A phenylalanine on a helix of NusB, the transcription antitermination protein from Actinomycetota, lies at the heart of this binding site, with tyrosines nearby and arginines around the rim. The binder is a helical miniprotein of 77 residues. All structures and binding outcomes here are computer predictions, not measurements.

Target sequence: MGVGRRRARRDALFILYQMDLMRVDAESGLLRAERSGVLVDEYTRRLVRGAWECRDKLDAALQKHLRGWALDRLAPLERNILRMAAFELRENSDVPTSVALDEAVGLAKRYCSNEAGALVNGVLAALAAERVTEHNRDATGTEQGVDEPSAE

Starting binder: MEKVTFSEKSAILEEKLSAQDLNFIRRWANEASEDDDPEEKEFLTSIIVTILEANGIDYDEEDARDLLRDLVRFFQQ

Backbone model:
Amino acid sequence: MGVGRRRARRDALFILYQMDLMRVDAESGLLRAERSGVLVDEYTRRLVRGAWECRDKLDAALQKHLRGWALDRLAPLERNILRMAAFELRENSDVPTSVALDEAVGLAKRYCSNEAGALVNGVLAALAAERVTEHNRDATGTEQGVDEPSAE
Amino acid sequence: MEKVTFSEKSAILEEKLSAQDLNFIRRWANEASEDDDPEEKEFLTSIIVTILEANGIDYDEEDARDLLRDLVRFFQQ
Repeated sequence: MGVGRRRARRDALFILYQMDLMRVDAESGLLRAERSGVLVDEYTRRLVRGAWECRDKLDAALQKHLRGWALDRLAPLERNILRMAAFELRENSDVPTSVALDEAVGLAKRYCSNEAGALVNGVLAALAAERVTEHNRDATGTEQGVDEPSAE
Repeated sequence: MEKVTFSEKSAILEEKLSAQDLNFIRRWANEASEDDDPEEKEFLTSIIVTILEANGIDYDEEDARDLLRDLVRFFQQ
């Protein structure tokens, strides 16, 4: 049994933050964490590698919902919370949308500020709604019965 | 060497760190406790060392632990 995914997300966030500050890749960040003595969970590895490998796609998606804010204007911790959560929402479908969003907001409130939590919530909700609107309109009638989800 | 007080260490951080990095260290120090397990303390100390290195502050891990301890005492008062 591995560590809980909440702990794994926190560890992944801190590795991503460290990578951002040092401008190093995922393998370097993971190796540095292992040398510090922490046991790096497999979910932590997945989050760090996935967010890094998909970073151009994730950043582009996030930037669309940061109106008035450039992603690189955010504190590194805030932008890496967004990247990690966007990876969970868009590329790692075994995580429910509400869980990914709630966990990201929790991290922002705990390690940044309540204001950062509100920012993260707004951006990720918009990101999820964009993807959910396209994906769930195609499939969503099942939950709501045969109610037509809206004409395309 | 022994002339560096806590407020002098804090002033050095304020001079050399971005407000964002300083805020992370401050928030971290508020959450750190003597009761944290040793592995977690070591991991988190490495994060502080990374922040210092990224900003041209050449602290080793022993100095970073002392700094973290001082920050925890400061914010717990």

That phenylalanine, target F14, meets binder F24 and W28 from helix 2 and F43, L44 and I47 from helix 3. Around this core, binder E31, E40 and E53 form salt bridges with target R110, R10 and R32, respectively. Each mutant is made from, and compared with, the parent sequence, meaning the best design so far.

## Q20W/L44F

Placing aromatic rings on helices 2 and 3 with Q20W/L44F is predicted to be tolerated, with no gain. Binder Q20 rests against target A75, whereas the tryptophan finds no lasting partner. Binder L44 lies against target F14, but the phenylalanine only grazes target R10. The extra bulk adds no firm packing, and the parent sequence stays.

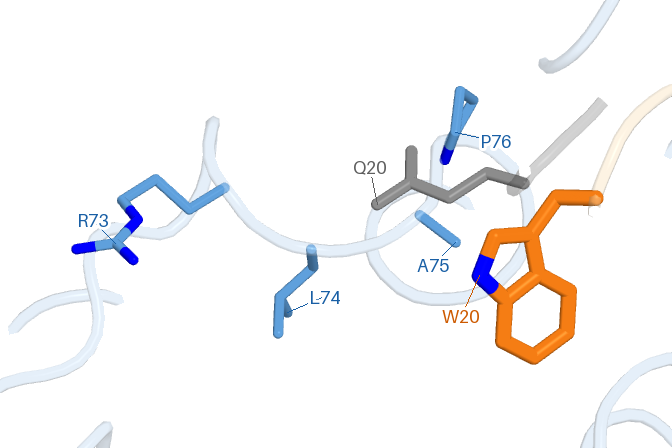
Q20W beside target A75 and P76, with the old side chain in gray, the new one in orange and target residues in blue. These views use one predicted model apiece and draw its polar contacts as dashes; the description keeps to bonds found in a majority of the models.

## E40D

E40D, on helix 3, leaves predicted binding about the same. The shorter acid keeps the salt bridge to target R10 and adds one to R7, but it no longer packs against R10 and sits near the like charge of target D11. Binder S46 also loses its backbone hydrogen bond to target Q18. These effects may cancel, and E40 is retained.

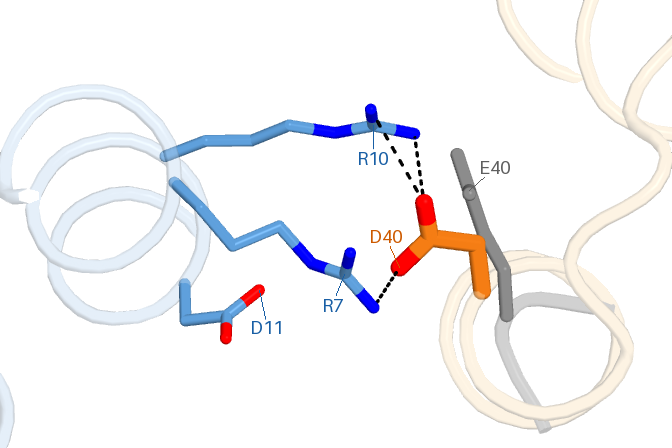
E40D among target R7, R10 and D11.

## F24Y/R27E/E53Q

The mutant F24Y/R27E/E53Q is computed to be neutral. On helix 2, Y24 keeps target L77 but trades F14 and Y17 for A75, while E27 cannot donate the hydrogen bonds that arginine makes to the backbone of target K109 and R110. On helix 3, Q53 gives up the salt bridge to target R32.

The binder shifts, and its F43 loses some packing. However, binder W28 gains contacts with target L77 and the Y111 backbone, and binder D35 pairs with target R110, which may compensate. None of the replacements is kept.

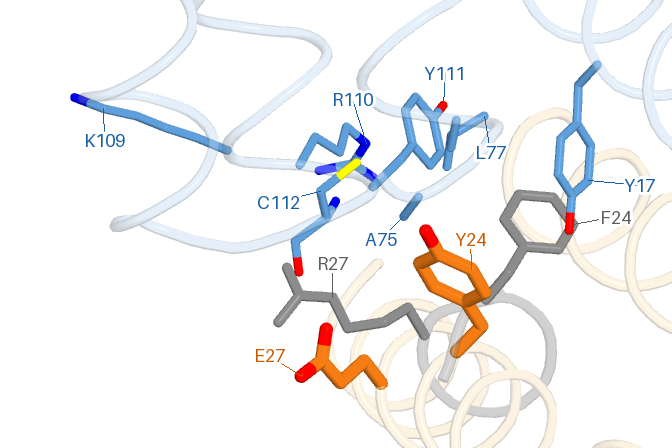
F24Y and R27E with target Y17, A75, L77 and the stretch from K109 to C112.

## Q20Y/E53Q

Q20Y/E53Q brings neither a predicted gain nor a loss. Tyrosine takes over the contact with target A75, and Q53 here holds target R32 through a hydrogen bond in place of the salt bridge. Elsewhere, binder D21 loses its hydrogen bond to target Y17, while binder E40 gains a salt bridge to target R110. The charge at position 53 appears dispensable in this combination, and the parent sequence is unchanged.

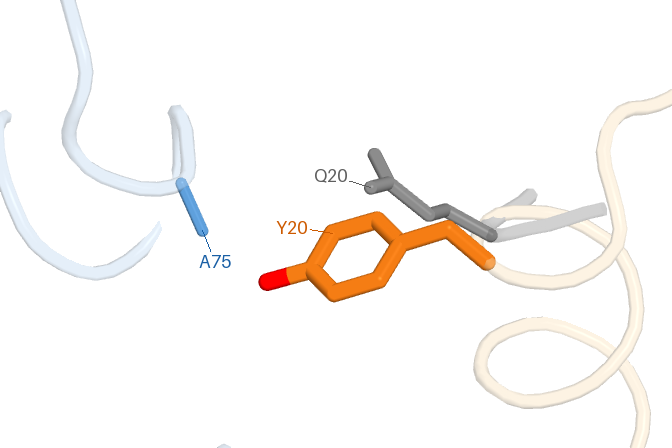
Q20Y next to target A75, with the old binder laid onto the new pose.

## F43M

F43M, in the core-facing part of helix 3, is predicted to be advantageous. The phenylalanine touches target D11, F14, I15, A33 and V38, and methionine keeps only F14 and V38, so local contacts alone do not explain the gain.

A flexible, unbranched side chain may let the rest of the binder settle differently. Binder D37 and E39 gain salt bridges to target R10 and R7, and binder W28 reaches target R110, although other contacts lapse, including that of binder F24 with target F14. This mutant becomes the parent sequence.

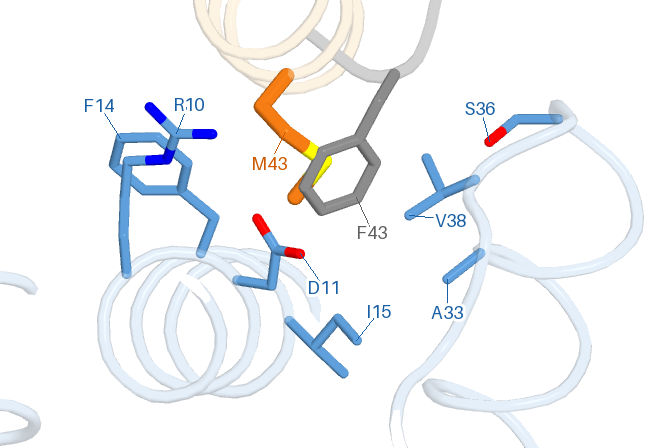
F43M surrounded by target D11, F14, I15, A33 and V38.

## M43I

M43I is expected to reduce affinity. Isoleucine still meets target F14 but loses V38. Both side chains are hydrophobic, so shape is the likely difference: isoleucine branches close to the backbone and has less reach than methionine. M43 stays.

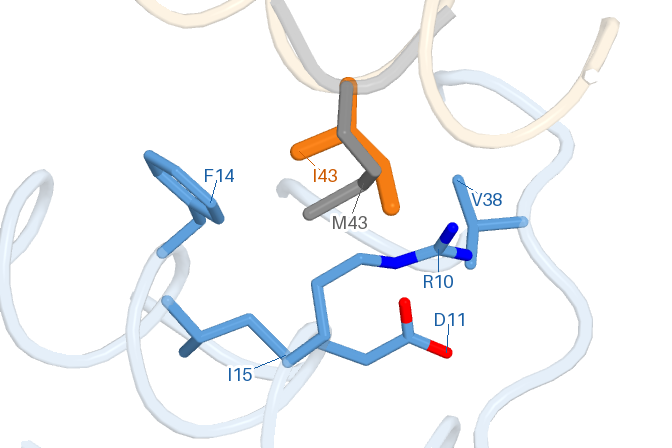
M43I with target F14, I15 and V38.

## E40R

Reversing a charge on helix 3 with E40R is predicted to be damaging. In the parent sequence, E40 lies against target R10, forms a salt bridge with R110 and hydrogen-bonds to Y111. The mutant cannot be placed reliably on the target, so its contacts are unknown. Repulsion from the target's arginines is a plausible cause, and the glutamate is kept.

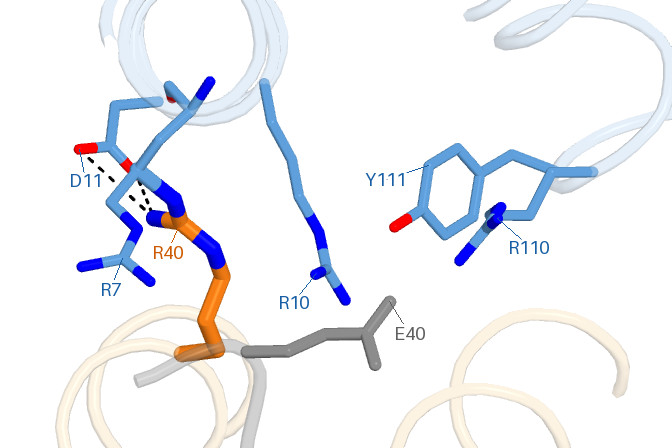
E40R near target R7, R10, R110 and Y111.

## D21G/A54R

D21G/A54R gives a predicted loss. On helix 3, R54 preserves alanine's contact with target L21 and adds a hydrogen bond to its backbone. On helix 2, D21 only brushes target Y17 and L21, and glycine only Y17. Nearby packing rearranges, with binder W28 leaving target R110 and Y111 as binder F24 gains target F14 and Y111.

Glycine may loosen the helix, but the effects of the two replacements cannot be separated. Both are dropped.

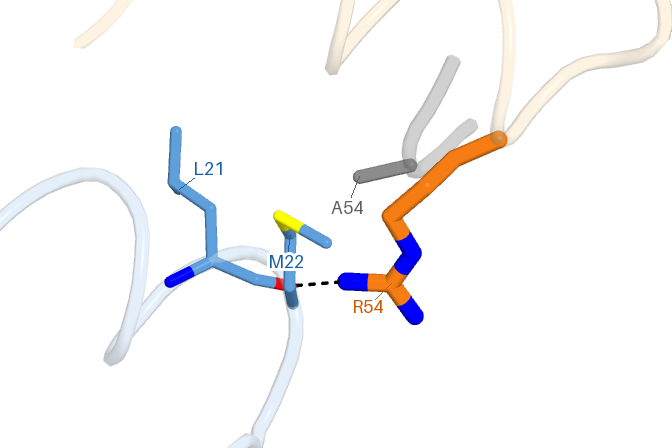
A54R beside target L21 and M22.

## Q20A/E39Q

Predicted binding holds steady with Q20A/E39Q. Alanine retains only a glancing contact with target A75. On helix 3, Q39 gives up glutamate's salt bridge to target R7, instead touching target V38 and hydrogen-bonding to D11 and the L39 backbone. One set of polar contacts seems to substitute for another, and the parent sequence stands.

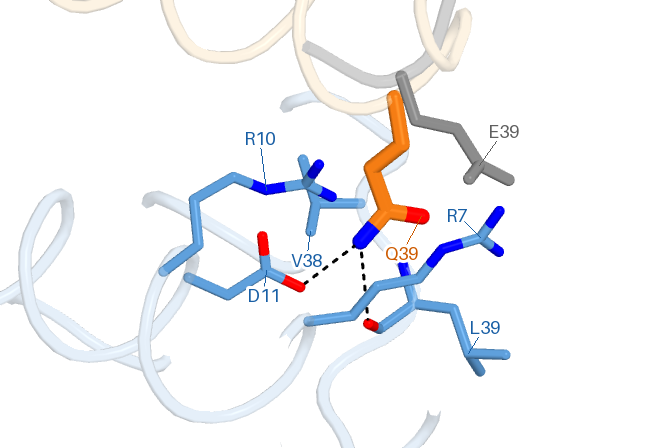
E39Q with target R7, D11, V38 and L39.

## E40K/M43G

The helix 3 pair E40K/M43G is computed to be unfavorable. No trustworthy bound arrangement emerges, so any explanation rests on what is removed. Lysine replaces the acid paired with target R110, and glycine deletes the side chain that meets target F14 and V38. Either could account for the loss, and neither is carried forward.

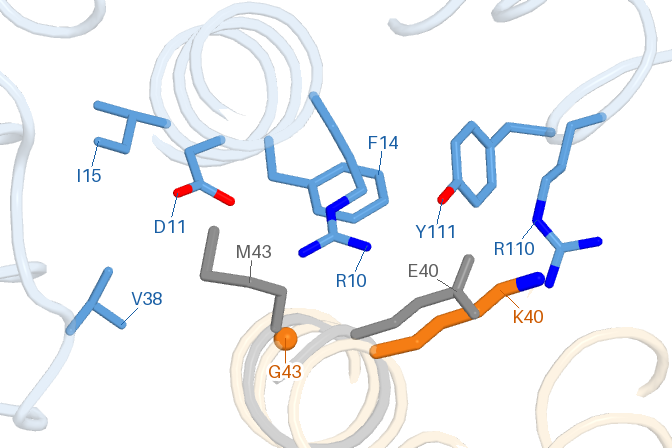
E40K/M43G laid onto the pose of the parent sequence, with target R10, F14, V38 and R110.

## M43I/T50V

M43I/T50V, also on helix 3, is expected to reduce affinity. In the parent sequence, T50 hydrogen-bonds to target Q18 and R32 while nestling against L21 and M22. Valine has a similar shape but lacks the hydroxyl. The mutant's position on the target is uncertain, and because M43I is already unfavorable alone, the cost of T50V, if any, is unknown. M43 and T50 remain.

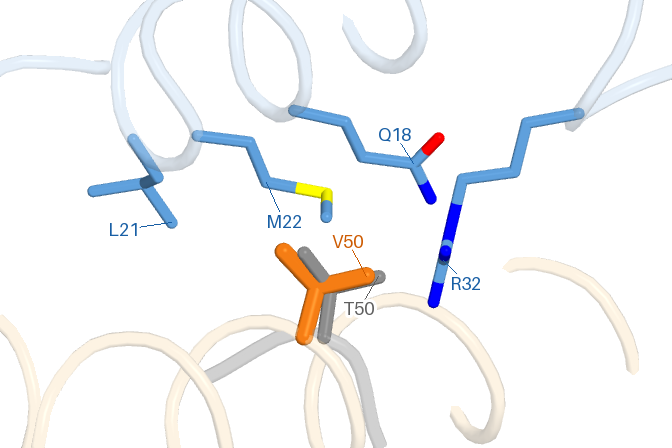
T50V among target Q18, L21, M22 and R32.

## E39D

E39D is predicted to be tolerated, without benefit. Aspartate reproduces both the packing and the salt bridge that glutamate makes with target R7, perhaps because the long arginine can adjust to a shorter partner. The parent sequence keeps E39.

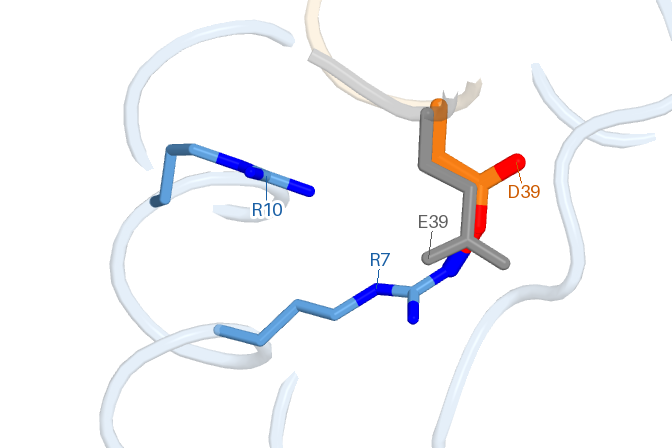
E39D beside target R7 and R10.

## W28F/E39S/I47T

Together, W28F/E39S/I47T produce a predicted gain. On helix 2, the smaller ring of F28 keeps target Y111 and releases R110. On helix 3, S39 still touches target R7 but exchanges that salt bridge for a hydrogen bond to R10. T47 preserves isoleucine's packing against target F14 and Y17 and adds a hydrogen bond to Q18, which loses its bond to binder T50. Binder F24 also regains target F14.

Threonine, with a methyl and a hydroxyl, plausibly suits a patch where aromatic rings adjoin an amide, although no single replacement can be credited. All three enter the parent sequence.

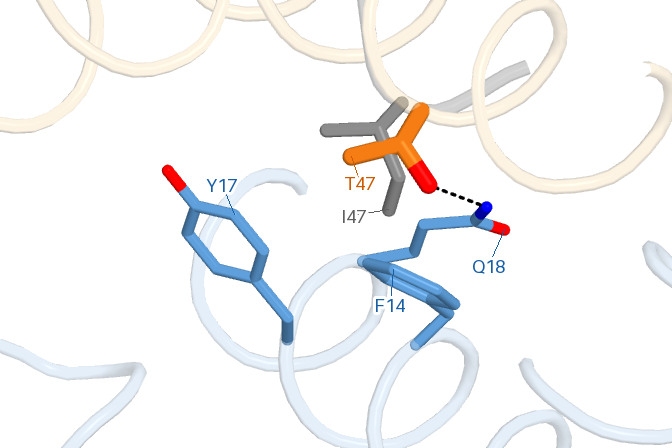
I47T facing target F14, Y17 and Q18.

## Q20H

Q20H, on helix 2, is computed to be favorable. Histidine lies against target A75 just as glutamine does, so the contacts do not explain the improvement. Its compact, polar ring may fit this edge well. Tryptophan, tyrosine and alanine bring no gain here, but each comes with another replacement and in an earlier background. H20 is carried forward.

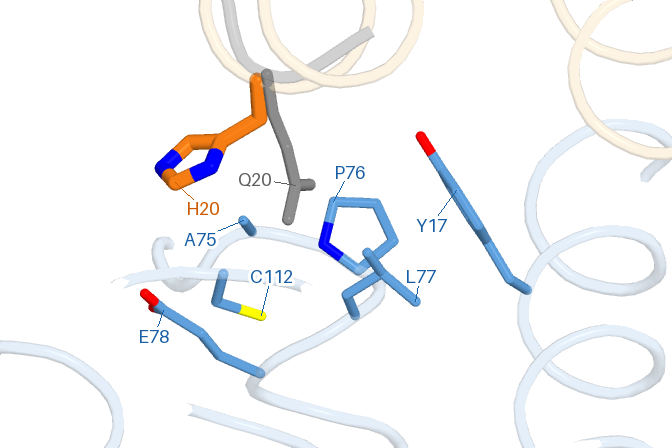
Q20H near target A75, P76, L77 and E78.

## R27D

The helix 2 charge reversal R27D has little effect on predicted affinity. Arginine donates hydrogen bonds to the backbone of target R110 and C112, while aspartate makes no persistent contact. Such bonds may be worth little if water can replace them, which would also fit the neutral mutant containing R27E. R27 stays.

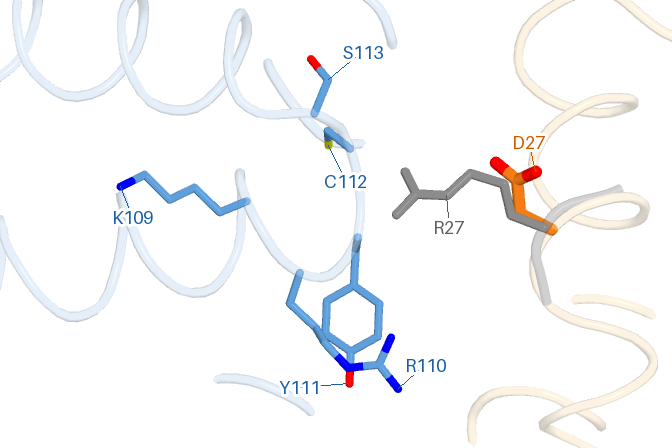
R27D alongside the target stretch from K109 to S113.

## F28S/Y59F

F28S/Y59F is expected to enhance affinity. Serine on helix 2 still touches target Y111, and position 59, in a binder loop, has no stable contact with the target before or after. Binder F24 now reaches Y111 too, while binder N23 and R27 gain hydrogen bonds to the backbone of target C112 and K109, respectively. In exchange, binder R27, D37 and S39 lose their respective contacts with target R110, R10 and R7.

A smaller residue at position 28 may let helix 2 settle closer, though an indirect contribution from Y59F cannot be excluded. Both replacements are kept.

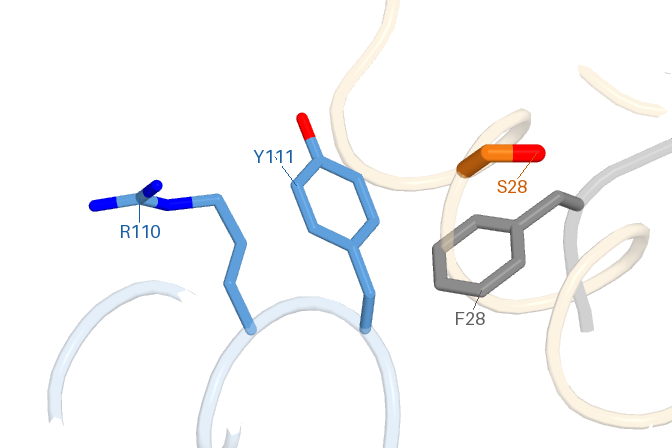
F28S next to target R110 and Y111.

## What the target favors

The best design carries Q20H/W28S/E39S/F43M/I47T/Y59F. It shows a large predicted gain over the starting binder, and its interface is modelled with confidence.

Final binder: MEKVTFSEKSAILEEKLSAHDLNFIRRSANEASEDDDPSEKEMLTSTIVTILEANGIDFDEEDARDLLRDLVRFFQQ

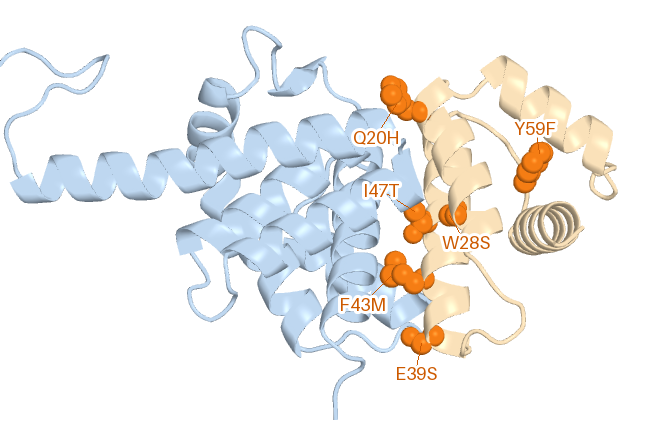
The whole final complex, with the target in pale blue, the binder in pale orange and the side chains that differ from the start as orange spheres.

The predictions favor two binder helices that cover target F14, Y17 and Y111 with side chains of well-matched shape. On helix 3, position 43 does better with flexible methionine than with phenylalanine or isoleucine. L44 adds packing against target F14, while T47 and T50 combine packing with hydrogen bonds to target Q18 and R32. On helix 2, F24 spans the target's aromatic rings, and histidine is favored at position 20. Smaller residues at positions 28 and 47 accompany predicted gains, though only in combined replacements.

At the arginine-rich rim, the predictions favor an acid at binder position 40, either glutamate or aspartate, while positions 27, 39 and 53 appear more permissive. They argue against a positive charge at 40 and isoleucine at 43 and, less certainly because these come from paired replacements, against glycine within the interface helices.